# Editing an antibody Fv against a Bacillaceae glutaredoxin

The target was a glutaredoxin from Bacillaceae, a member of a family of small thiol-disulfide redox proteins.

Target sequence: MKPVSEIIIYTNEQCGFCKQQLDWMRKNGIHYTIKDVKNNEEHRSELIKFGARGTPFTIIKTGSEEHKVLGFNKAKLEKLLL

Starting Fv: VH: EVQLQESGPSLVKPSQTLSLTCSVTGDSVSSTDWSWIRKFPGNKLEYMGYIDDDGDTFYHPSLKSRISITRDTSKNQYYLQLNSVTTEDTATYYCARDTPRYWGQGTSVTVSS VL: DIVLTQSPATLSVTPGDSVSLSCRASQSVDDFLHWYQQKSHESPRLLIKYASILESGIPSRFSGSGSGTDFTLSINSVETEDFGMYFCQQVDFQSTTFGGGTKLEIK

This is the structural model for those sequences.
């Protein structure tokens, strides 16, 4: 299993599940990069290009692999990050 | 062109397990997320859940104890299992891809003794 | 769970009329709301994605607007092929749901 090299979270400030995920990540000491989609058209275009269903949308990079987590899927985040 | 086709029984008895297959052509079942949606009599749509490109699942909370979505990448198929069915599970079942943009034709399932 | 309330339940119009269909969410879904058309004996067809983006191949007489909790699907000059059911869908992963639908029928 390769170590995590990057975590990017597409978020919206009004999104309750985004708040829940960020709180969970802070509690677990996980470092990440936020891309706000509400006020940043470029980030919103990136999110739509991924075909994402909504926010939060998380990309986790491990070596040459890339994993997508749709929504606050706590079980999948635990599997990939803990 | 992406095409999805549902198959399975049209009649299932209460308390049994409903098992449906979605056969996919024009794309891989491991390329993105693949879902099951059903339409009840009276035209109500319910999003049941999906399996993603990593093989991880997400299910509608009301179905979580009864539903399983799995796949077989060698056959390019994914599956719905719904346990302990009742007459209230009578619906047209669709497999679907993307938003969903792509829908199967739908398969009618009646739950009756 | 996010409840989507569509109104009216039925809308009777003459071809050529312009109409607006409403979808109201019980809590904010931002722009993650989609609109579908379903004609009798057909699978649903995606019309509008992310509240306002017209899906490729959909006629320009269809448009969507709104964000947060209040959304509108507009059809400018209804054509005979437009009659059928219209559903909104929110895609927030904790409660991915559809509205109850609006039936667009000929007057």
């Amino acid at each position: 299993m390769k170590p995590v090299s990057e975590i990017i979270i597409y978020t919206n400030e009004q999104c309750g599940f985004c708040k829940q995920q960020l709180d969970w990540m802070r509690k677990n000491g996980i470092h990440y990069t936020i891309k706000d989609v509400k006020n940043n058209e470029e980030h919103r275009s990136e999110l739509i290009k991924f075909g994402a269903r909504g926010t939060p949308f998380t990309i986790i990079k491990t070596g040459s692999e890339e994993h997508k987590v749709l929504g606050f899927n706590k079980a999948k985040l635990e599997k990939l990050l803990l | 062109e992406v095409q999805l086709q549902e198959s399975g029984p049209s009649l299932v008895k209460p308390s049994q397990t409903l098992s449906l297959t979605c056969s996919v052509t024009g794309d891989s079942v491991s390329s993105t997320d693949w879902s099951w949606i059903r339409k009840f009599p009276g035209n109500k749509l319910e999003y049941m859940g999906y399996i993603d490109d990593d093989g991880d699942t997400f299910y509608h909370p009301s179905l979580k104890s009864r539903i399983s979505i799995t796949r077989d990448t060698s056959k390019n198929q994914y599956y719905l299992q719904l346990n302990s069915v009742t007459t209230e599970d009578t619906a047209t079942y669709y497999c679907a891809r993307d938003t969903p943009r792509y829908w199967g034709q739908g398969t009618s399932v009646t739950v009756s003794s | 769970d996010i409840v989507l309330t569509q109104s009216p339940a039925t809308l009777s119009v003459t071809p050529g009329d312009s109409v607006s269909l409403s979808c109201r969410a019980s809590q904010s879904v931002d722009d993650f709301l989609h609109w579908y058309q379903q004609k009798s004996h057909e699978s649903p067809r995606l019309l509008i994605k992310y509240a306002s983006i017209l899906e490729s191949g959909i006629p320009s007489r269809f448009s969507g607007s709104g964000s947060g909790t209040d959304f509108t699907l507009s059809i400018n000059s209804v054509e005979t092929e437009d009659f059928g059911m219209y559903f909104c869908q929110q895609v927030d992963f904790q409660s991915t749901t559809f509205g109850g639908g609006t039936k667009l029928e000929i007057k």

The site combined helical residues (Phe17, Arg44, Leu47, Ile48, Lys76), a strand running through Lys68 and Leu70, and the loop from Gly51 to Pro56, which carries Arg53. Numbering is sequential along each chain, so it differs from standard antibody schemes.

All structures and binding outcomes here were computed, not measured. Each design was built on and compared with the template, meaning the best design up to that point. Residues labelled heavy-chain or light-chain are the antibody's, and unlabelled contact partners are the target's.

## Heavy-chain Asp52Leu + light-chain Asp92Thr

Heavy-chain Asp52 in CDR-H2 formed a salt bridge with Lys76, and light-chain Asp92 in CDR-L3 rested against Phe17. Following these edits, the target was predicted to be bound worse than by the template, so they were dropped.

The leucine reached Leu70 but could not pair with the lysine, and the threonine found no stable partner. Heavy-chain Asp54 also lost its hydrogen bond to His67. Trading charge pairing for a hydrophobic contact may have been the cost.

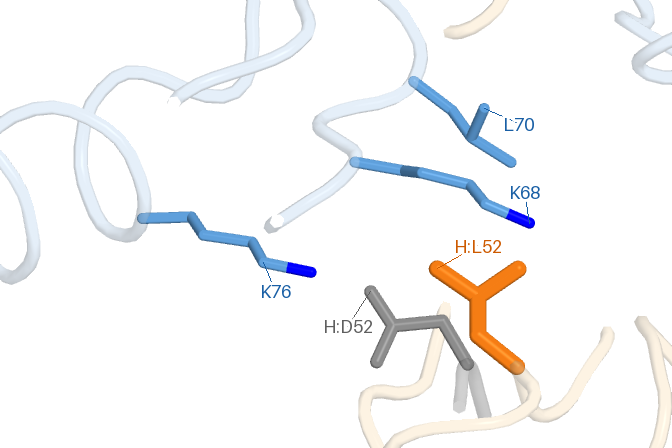
Heavy-chain Asp52Leu near Lys68, Leu70 and Lys76, with the old side chain gray, the new one orange and target residues blue. These views use one predicted model apiece and draw its polar contacts as dashes; the text counts only contacts that most of the models share.

## Heavy-chain Asp54Thr + light-chain Phe32Leu

Heavy-chain Asp54 paired with Lys76 and hydrogen-bonded to His67, while light-chain Phe32 in CDR-L1 lay against Leu47, Gly54 and Thr55. The modeled complex suggested that these edits greatly loosened binding, and the template stayed.

No reliable pose emerged. Losing either the negative charge or the broad aromatic face could have been responsible.

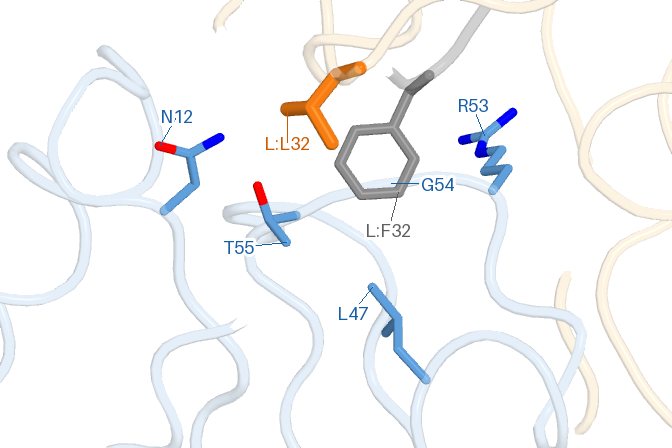
Light-chain Phe32Leu near Leu47, Arg53, Gly54 and Thr55.

## Heavy-chain Asp56Trp + light-chain Gln94Phe

Heavy-chain Asp56 made salt bridges with Lys76 and Lys79, and light-chain Gln94 touched Phe17. Relative to the template, this design was predicted to bind about the same, and it was not kept.

The tryptophan lay along Ala75 and both lysines, whose long carbon chains can support a ring, and the phenylalanine met Phe72. The new packing perhaps offset the missing salt bridges and some packing lost elsewhere.

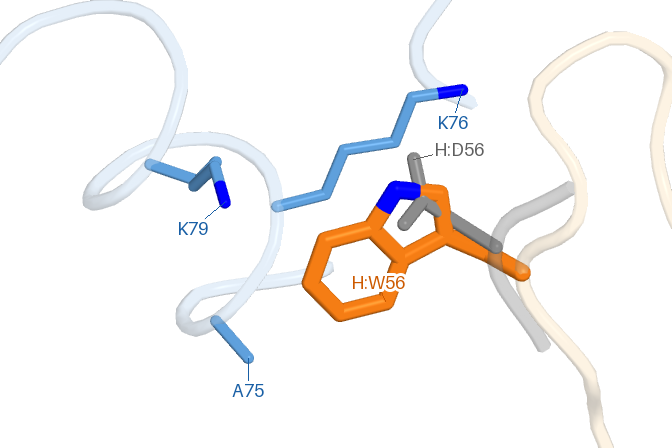
Heavy-chain Asp56Trp beside Ala75, Lys76 and Lys79.

## Heavy-chain Thr57Tyr + heavy-chain Asp98Glu

Heavy-chain Thr57 only grazed Asn73, and heavy-chain Asp98 in CDR-H3 only grazed Arg53. The edits spared predicted affinity, leaving it roughly unchanged, and the template stood.

The tyrosine remained peripheral, while the glutamate hydrogen-bonded to Arg53 through its own backbone. Keeping an acid near that arginine was probably a mild change.

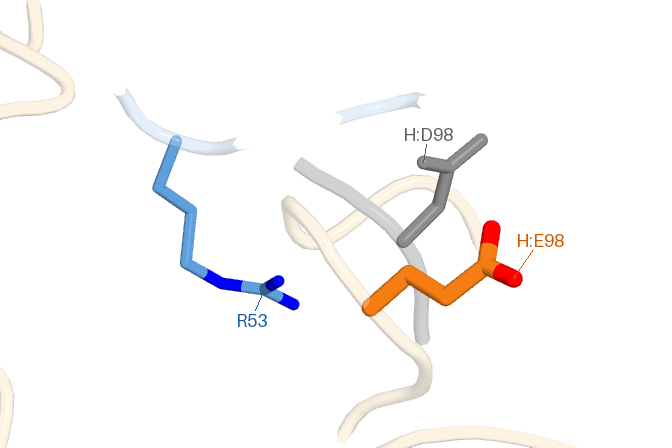
Heavy-chain Asp98Glu next to Arg53.

## Heavy-chain Asp54Ser + heavy-chain Asp98Pro + light-chain Gln94Leu

Heavy-chain Asp54 engaged His67 and Lys76, heavy-chain Asp98 sat at the edge of Arg53, and light-chain Gln94 contacted Phe17. The binder with these edits was expected to bind far less avidly than the template and was discarded.

It could not be placed on the target with confidence. Both designs lacking heavy-chain Asp54 fared this way, which suggested that its charge mattered, although here the proline could also have distorted CDR-H3.

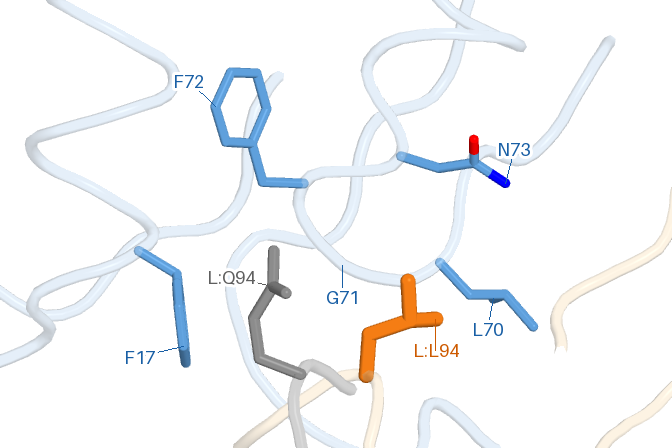
Light-chain Gln94Leu, overlaid on the template's pose, near Phe17, Leu70 and Phe72.

## Heavy-chain Asp33Glu + light-chain Tyr50Trp

Heavy-chain Asp33 in CDR-H1 paired with Arg53 and touched Leu70. Light-chain Tyr50 in CDR-L2 leaned on Ile48 and hydrogen-bonded to the Ala52 backbone. After these edits, predicted binding was worse than the template's, and neither was retained.

The glutamate preserved the aspartate's contacts. The tryptophan covered Leu47 and Ile48 but gave up the hydrogen bond, and light-chain Phe32 and Phe93 each lost some packing. The bulkier ring may have unsettled its neighbors.

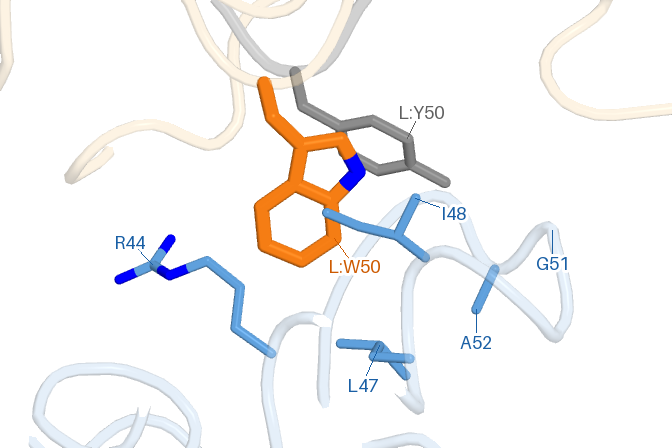
Light-chain Tyr50Trp near Leu47, Ile48 and Ala52.

## Heavy-chain Asp52Glu + heavy-chain Asp53Tyr + light-chain Asp31Phe

Heavy-chain Asp52 paired with Lys76, heavy-chain Asp53 had no lasting contact, and light-chain Asp31 formed a salt bridge with Arg44. The model suggested that these edits tightened binding, and this design became the template.

The glutamate kept the Lys76 bridge. The tyrosine lay against Lys68 and hydrogen-bonded to its backbone, while the phenylalanine settled onto Val37, Arg44 and Leu47. Covering more surface with rings plausibly outweighed an exposed salt bridge, though no edit could be credited alone.

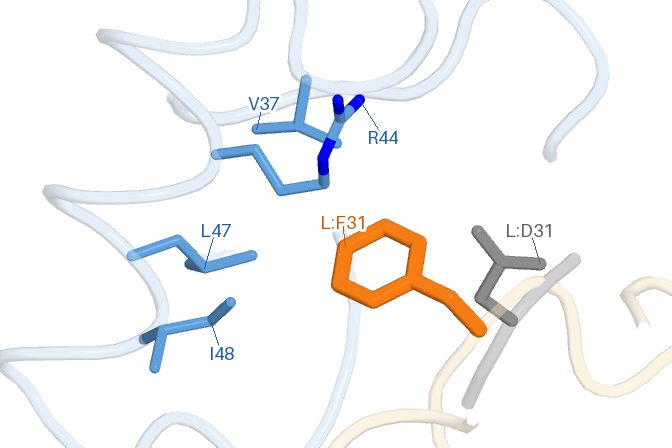
Light-chain Asp31Phe among Val37, Arg44, Leu47 and Ile48.

## Light-chain Asp92Leu + light-chain Phe93Tyr

In the new template, light-chain Asp92 merely brushed Arg53, and light-chain Phe93 contacted Phe17, Leu70 and Gly71. Relative to that template, the design was predicted to bind better, so both edits were carried forward.

The leucine stayed marginal. The tyrosine fitted against Phe17, Gly54 and Leu70, its backbone hydrogen-bonded with Arg53, and its hydroxyl reached the Thr55 backbone. A ring with a polar tip seemed well suited to a hydrophobic patch bordered by exposed backbone.

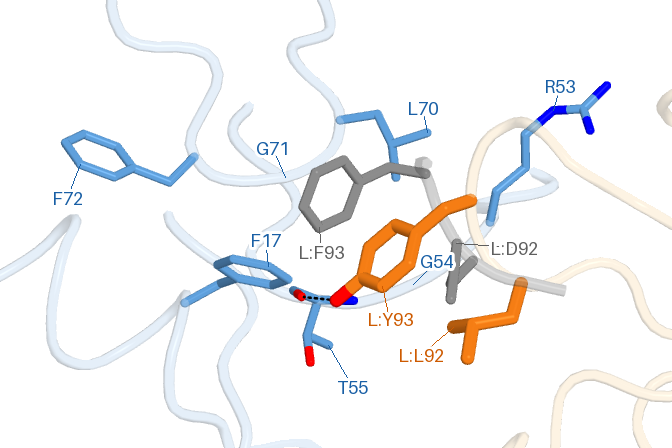
Light-chain Phe93Tyr and Asp92Leu near Phe17, Arg53, Gly54, Thr55 and Leu70.

## Light-chain Phe31Tyr + light-chain Tyr93Phe

Light-chain Phe31 covered Arg44, Leu47 and Ile48, and light-chain Tyr93 bridged Phe17, Leu70 and the Arg53 to Thr55 loop. These edits compromised predicted affinity and were set aside.

The new tyrosine touched only Arg44. The new phenylalanine kept the backbone bonds with Arg53 but lost Thr55 and Phe17. A hydroxyl thus appeared useful at light-chain position 93 and unwelcome at 31, although the effects were not separated.

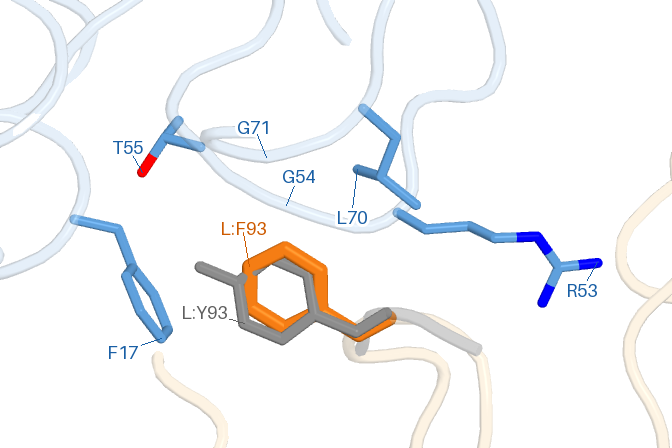
Light-chain Tyr93Phe near Phe17, Arg53, Thr55 and Leu70.

## Heavy-chain Tyr53Glu + light-chain Phe31Ser

Heavy-chain Tyr53 held Lys68, and light-chain Phe31 sat on Arg44, Leu47 and Ile48. With these edits, the binder was expected to bind much less avidly than the template, which remained in place.

The prediction gave no trustworthy pose. Removing a ring from each side of the interface probably stripped away too much packing.

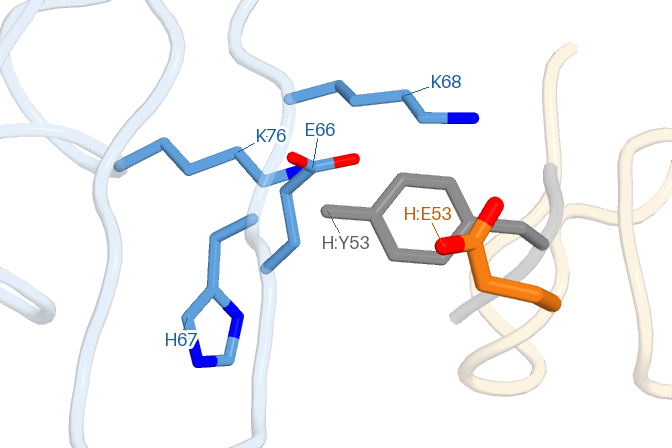
Heavy-chain Tyr53Glu, overlaid on the template's pose, near Glu66, His67, Lys68 and Lys76.

## Heavy-chain Tyr50Arg + light-chain Gln94His

Heavy-chain Tyr50 lay against Arg53, and light-chain Gln94 now only skimmed Leu70. Following these edits, the target was predicted to be bound better, and the design became the template.

The new arginine packed against Arg53 despite their like charges, the histidine hardly touched Leu70, and heavy-chain Tyr47 lost its hydrogen bond to Arg53. Arginines can stack, especially with acids nearby, but these contacts did not explain the gain.

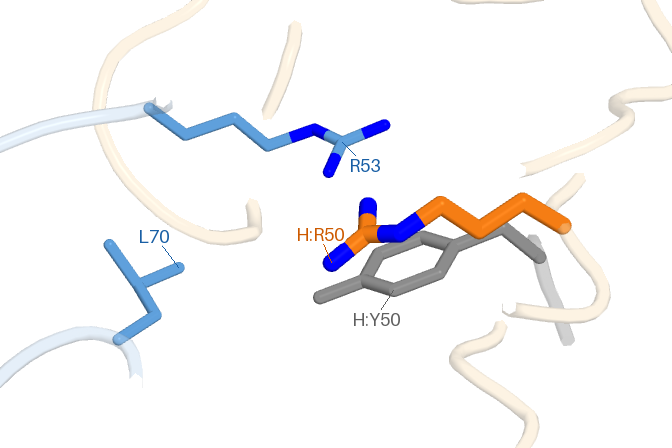
Heavy-chain Tyr50Arg near Arg53 and Leu70.

## Heavy-chain Asp98Ile + light-chain Val91Ile

Heavy-chain Asp98 by now formed a salt bridge with Arg53, which light-chain Val91 touched only lightly. The modeled complex pointed to much looser binding with these edits, and they were dropped.

Neither isoleucine made substantial contact. Heavy-chain Arg50 also lost its packing on Arg53, and heavy-chain Tyr53 let go of Lys68. The acid may have been balancing the adjacent arginines, consistent with the earlier tolerance of glutamate.

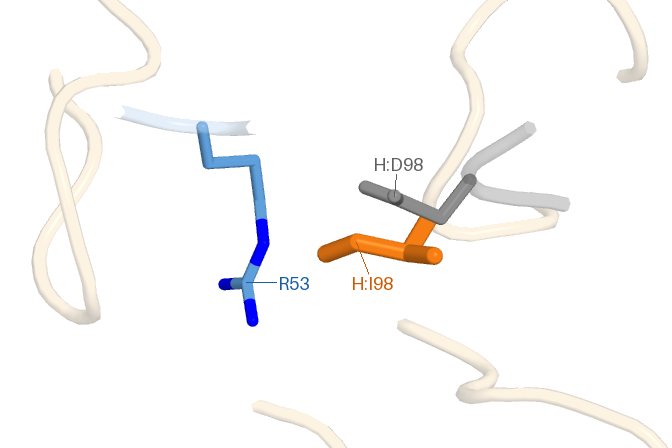
Heavy-chain Asp98Ile beside Arg53, with the template laid onto the new pose.

## Light-chain Asp30Glu + light-chain Tyr93Gly

Light-chain Asp30 was just within reach of Asn12, while light-chain Tyr93 contacted Phe17, Leu70 and Arg53 through Thr55. Relative to the template, this design was predicted to bind worse and was not adopted.

The glutamate had no consistent partner, and the glycine retained only a backbone hydrogen bond with Arg53. Heavy-chain Asp56 gained a salt bridge with Lys76, but that apparently could not make up for the missing ring.

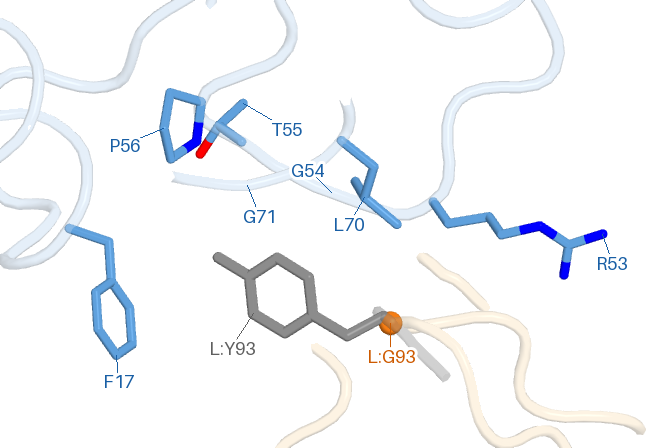
Light-chain Tyr93Gly near Phe17, Arg53, Gly54, Thr55 and Leu70.

## Heavy-chain Asp33Gln + heavy-chain Tyr53Gln

Heavy-chain Asp33 now had only glancing contact with Arg53, and heavy-chain Tyr53 held Lys68 by packing and a hydrogen bond. The edits reduced predicted affinity, so the template was unchanged.

Heavy-chain Gln33 hydrogen-bonded to Arg53, but heavy-chain Gln53 scarcely reached Lys68. Losing the tyrosine's grip was a likely cause, though removing an acid near the arginines may have contributed.

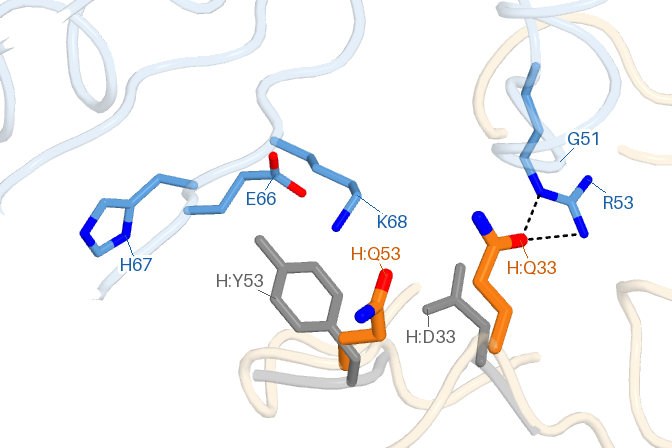
Heavy-chain Tyr53Gln and Asp33Gln near Arg53, His67 and Lys68.

## Light-chain Phe31Tyr + light-chain Leu92Ile

Light-chain Phe31 rested on Arg44 and Leu47, and light-chain Leu92 lay at the fringe of Arg53 and Gly54. This binder was expected to bind far less avidly than the template and was not kept.

The tyrosine again lost Leu47, suggesting that its hydroxyl suited that patch poorly. The isoleucine's contacts matched the leucine's, leaving the size of the drop unexplained.

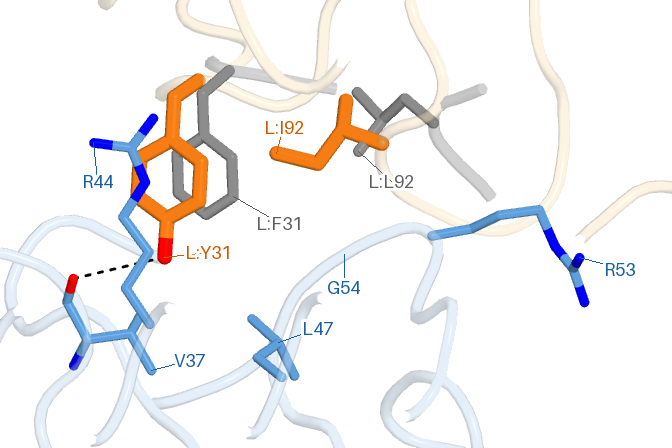
Light-chain Phe31Tyr and Leu92Ile near Arg44, Leu47, Arg53 and Gly54.

## The best design

The best design carried heavy-chain Tyr50Arg + Asp52Glu + Asp53Tyr and light-chain Asp31Phe + Asp92Leu + Phe93Tyr + Gln94His. It was predicted to bind far better than the starting Fv, with a confidently modeled interface.

Final Fv: VH: EVQLQESGPSLVKPSQTLSLTCSVTGDSVSSTDWSWIRKFPGNKLEYMGRIEYDGDTFYHPSLKSRISITRDTSKNQYYLQLNSVTTEDTATYYCARDTPRYWGQGTSVTVSS VL: DIVLTQSPATLSVTPGDSVSLSCRASQSVDFFLHWYQQKSHESPRLLIKYASILESGIPSRFSGSGSGTDFTLSINSVETEDFGMYFCQQVLYHSTTFGGGTKLEIK

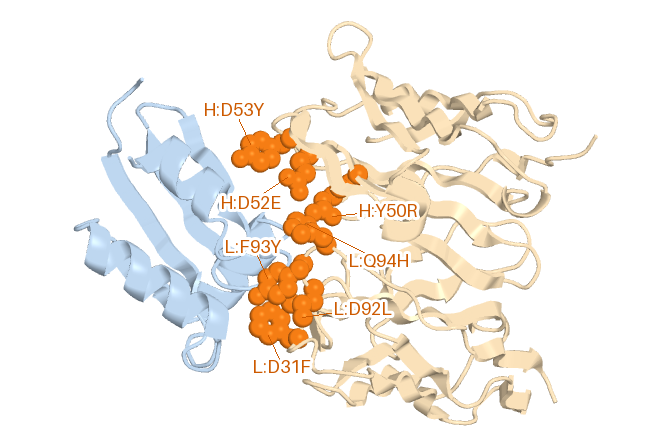
The final complex, with the target pale blue, the binder pale orange and side chains that differ from the start as orange spheres.

## What this target wants from a binder

The predictions favored aromatic rings spread across the site, although edits always came in groups, so individual preferences remain inferences. On the light chain, that meant Tyr93 between Phe17, Leu70 and the Thr55 backbone, Phe31 on Arg44 and Leu47, Phe32 over the Ala52 to Gly54 loop, and Tyr50 on Ile48 with a hydrogen bond to Ala52.

On the heavy chain, they favored Tyr53 against Lys68, Asp54 paired with Lys76, and an acid at position 98 facing Arg53. Heavy-chain Arg50 belonged to the best design for unclear reasons, while heavy-chain positions 56 and 57 appeared tolerant.

The predictions argued against neutralizing heavy-chain positions 52, 54 or 98, replacing the favored rings with smaller side chains, enlarging light-chain Tyr50 to tryptophan, or adding a hydroxyl to light-chain Phe31.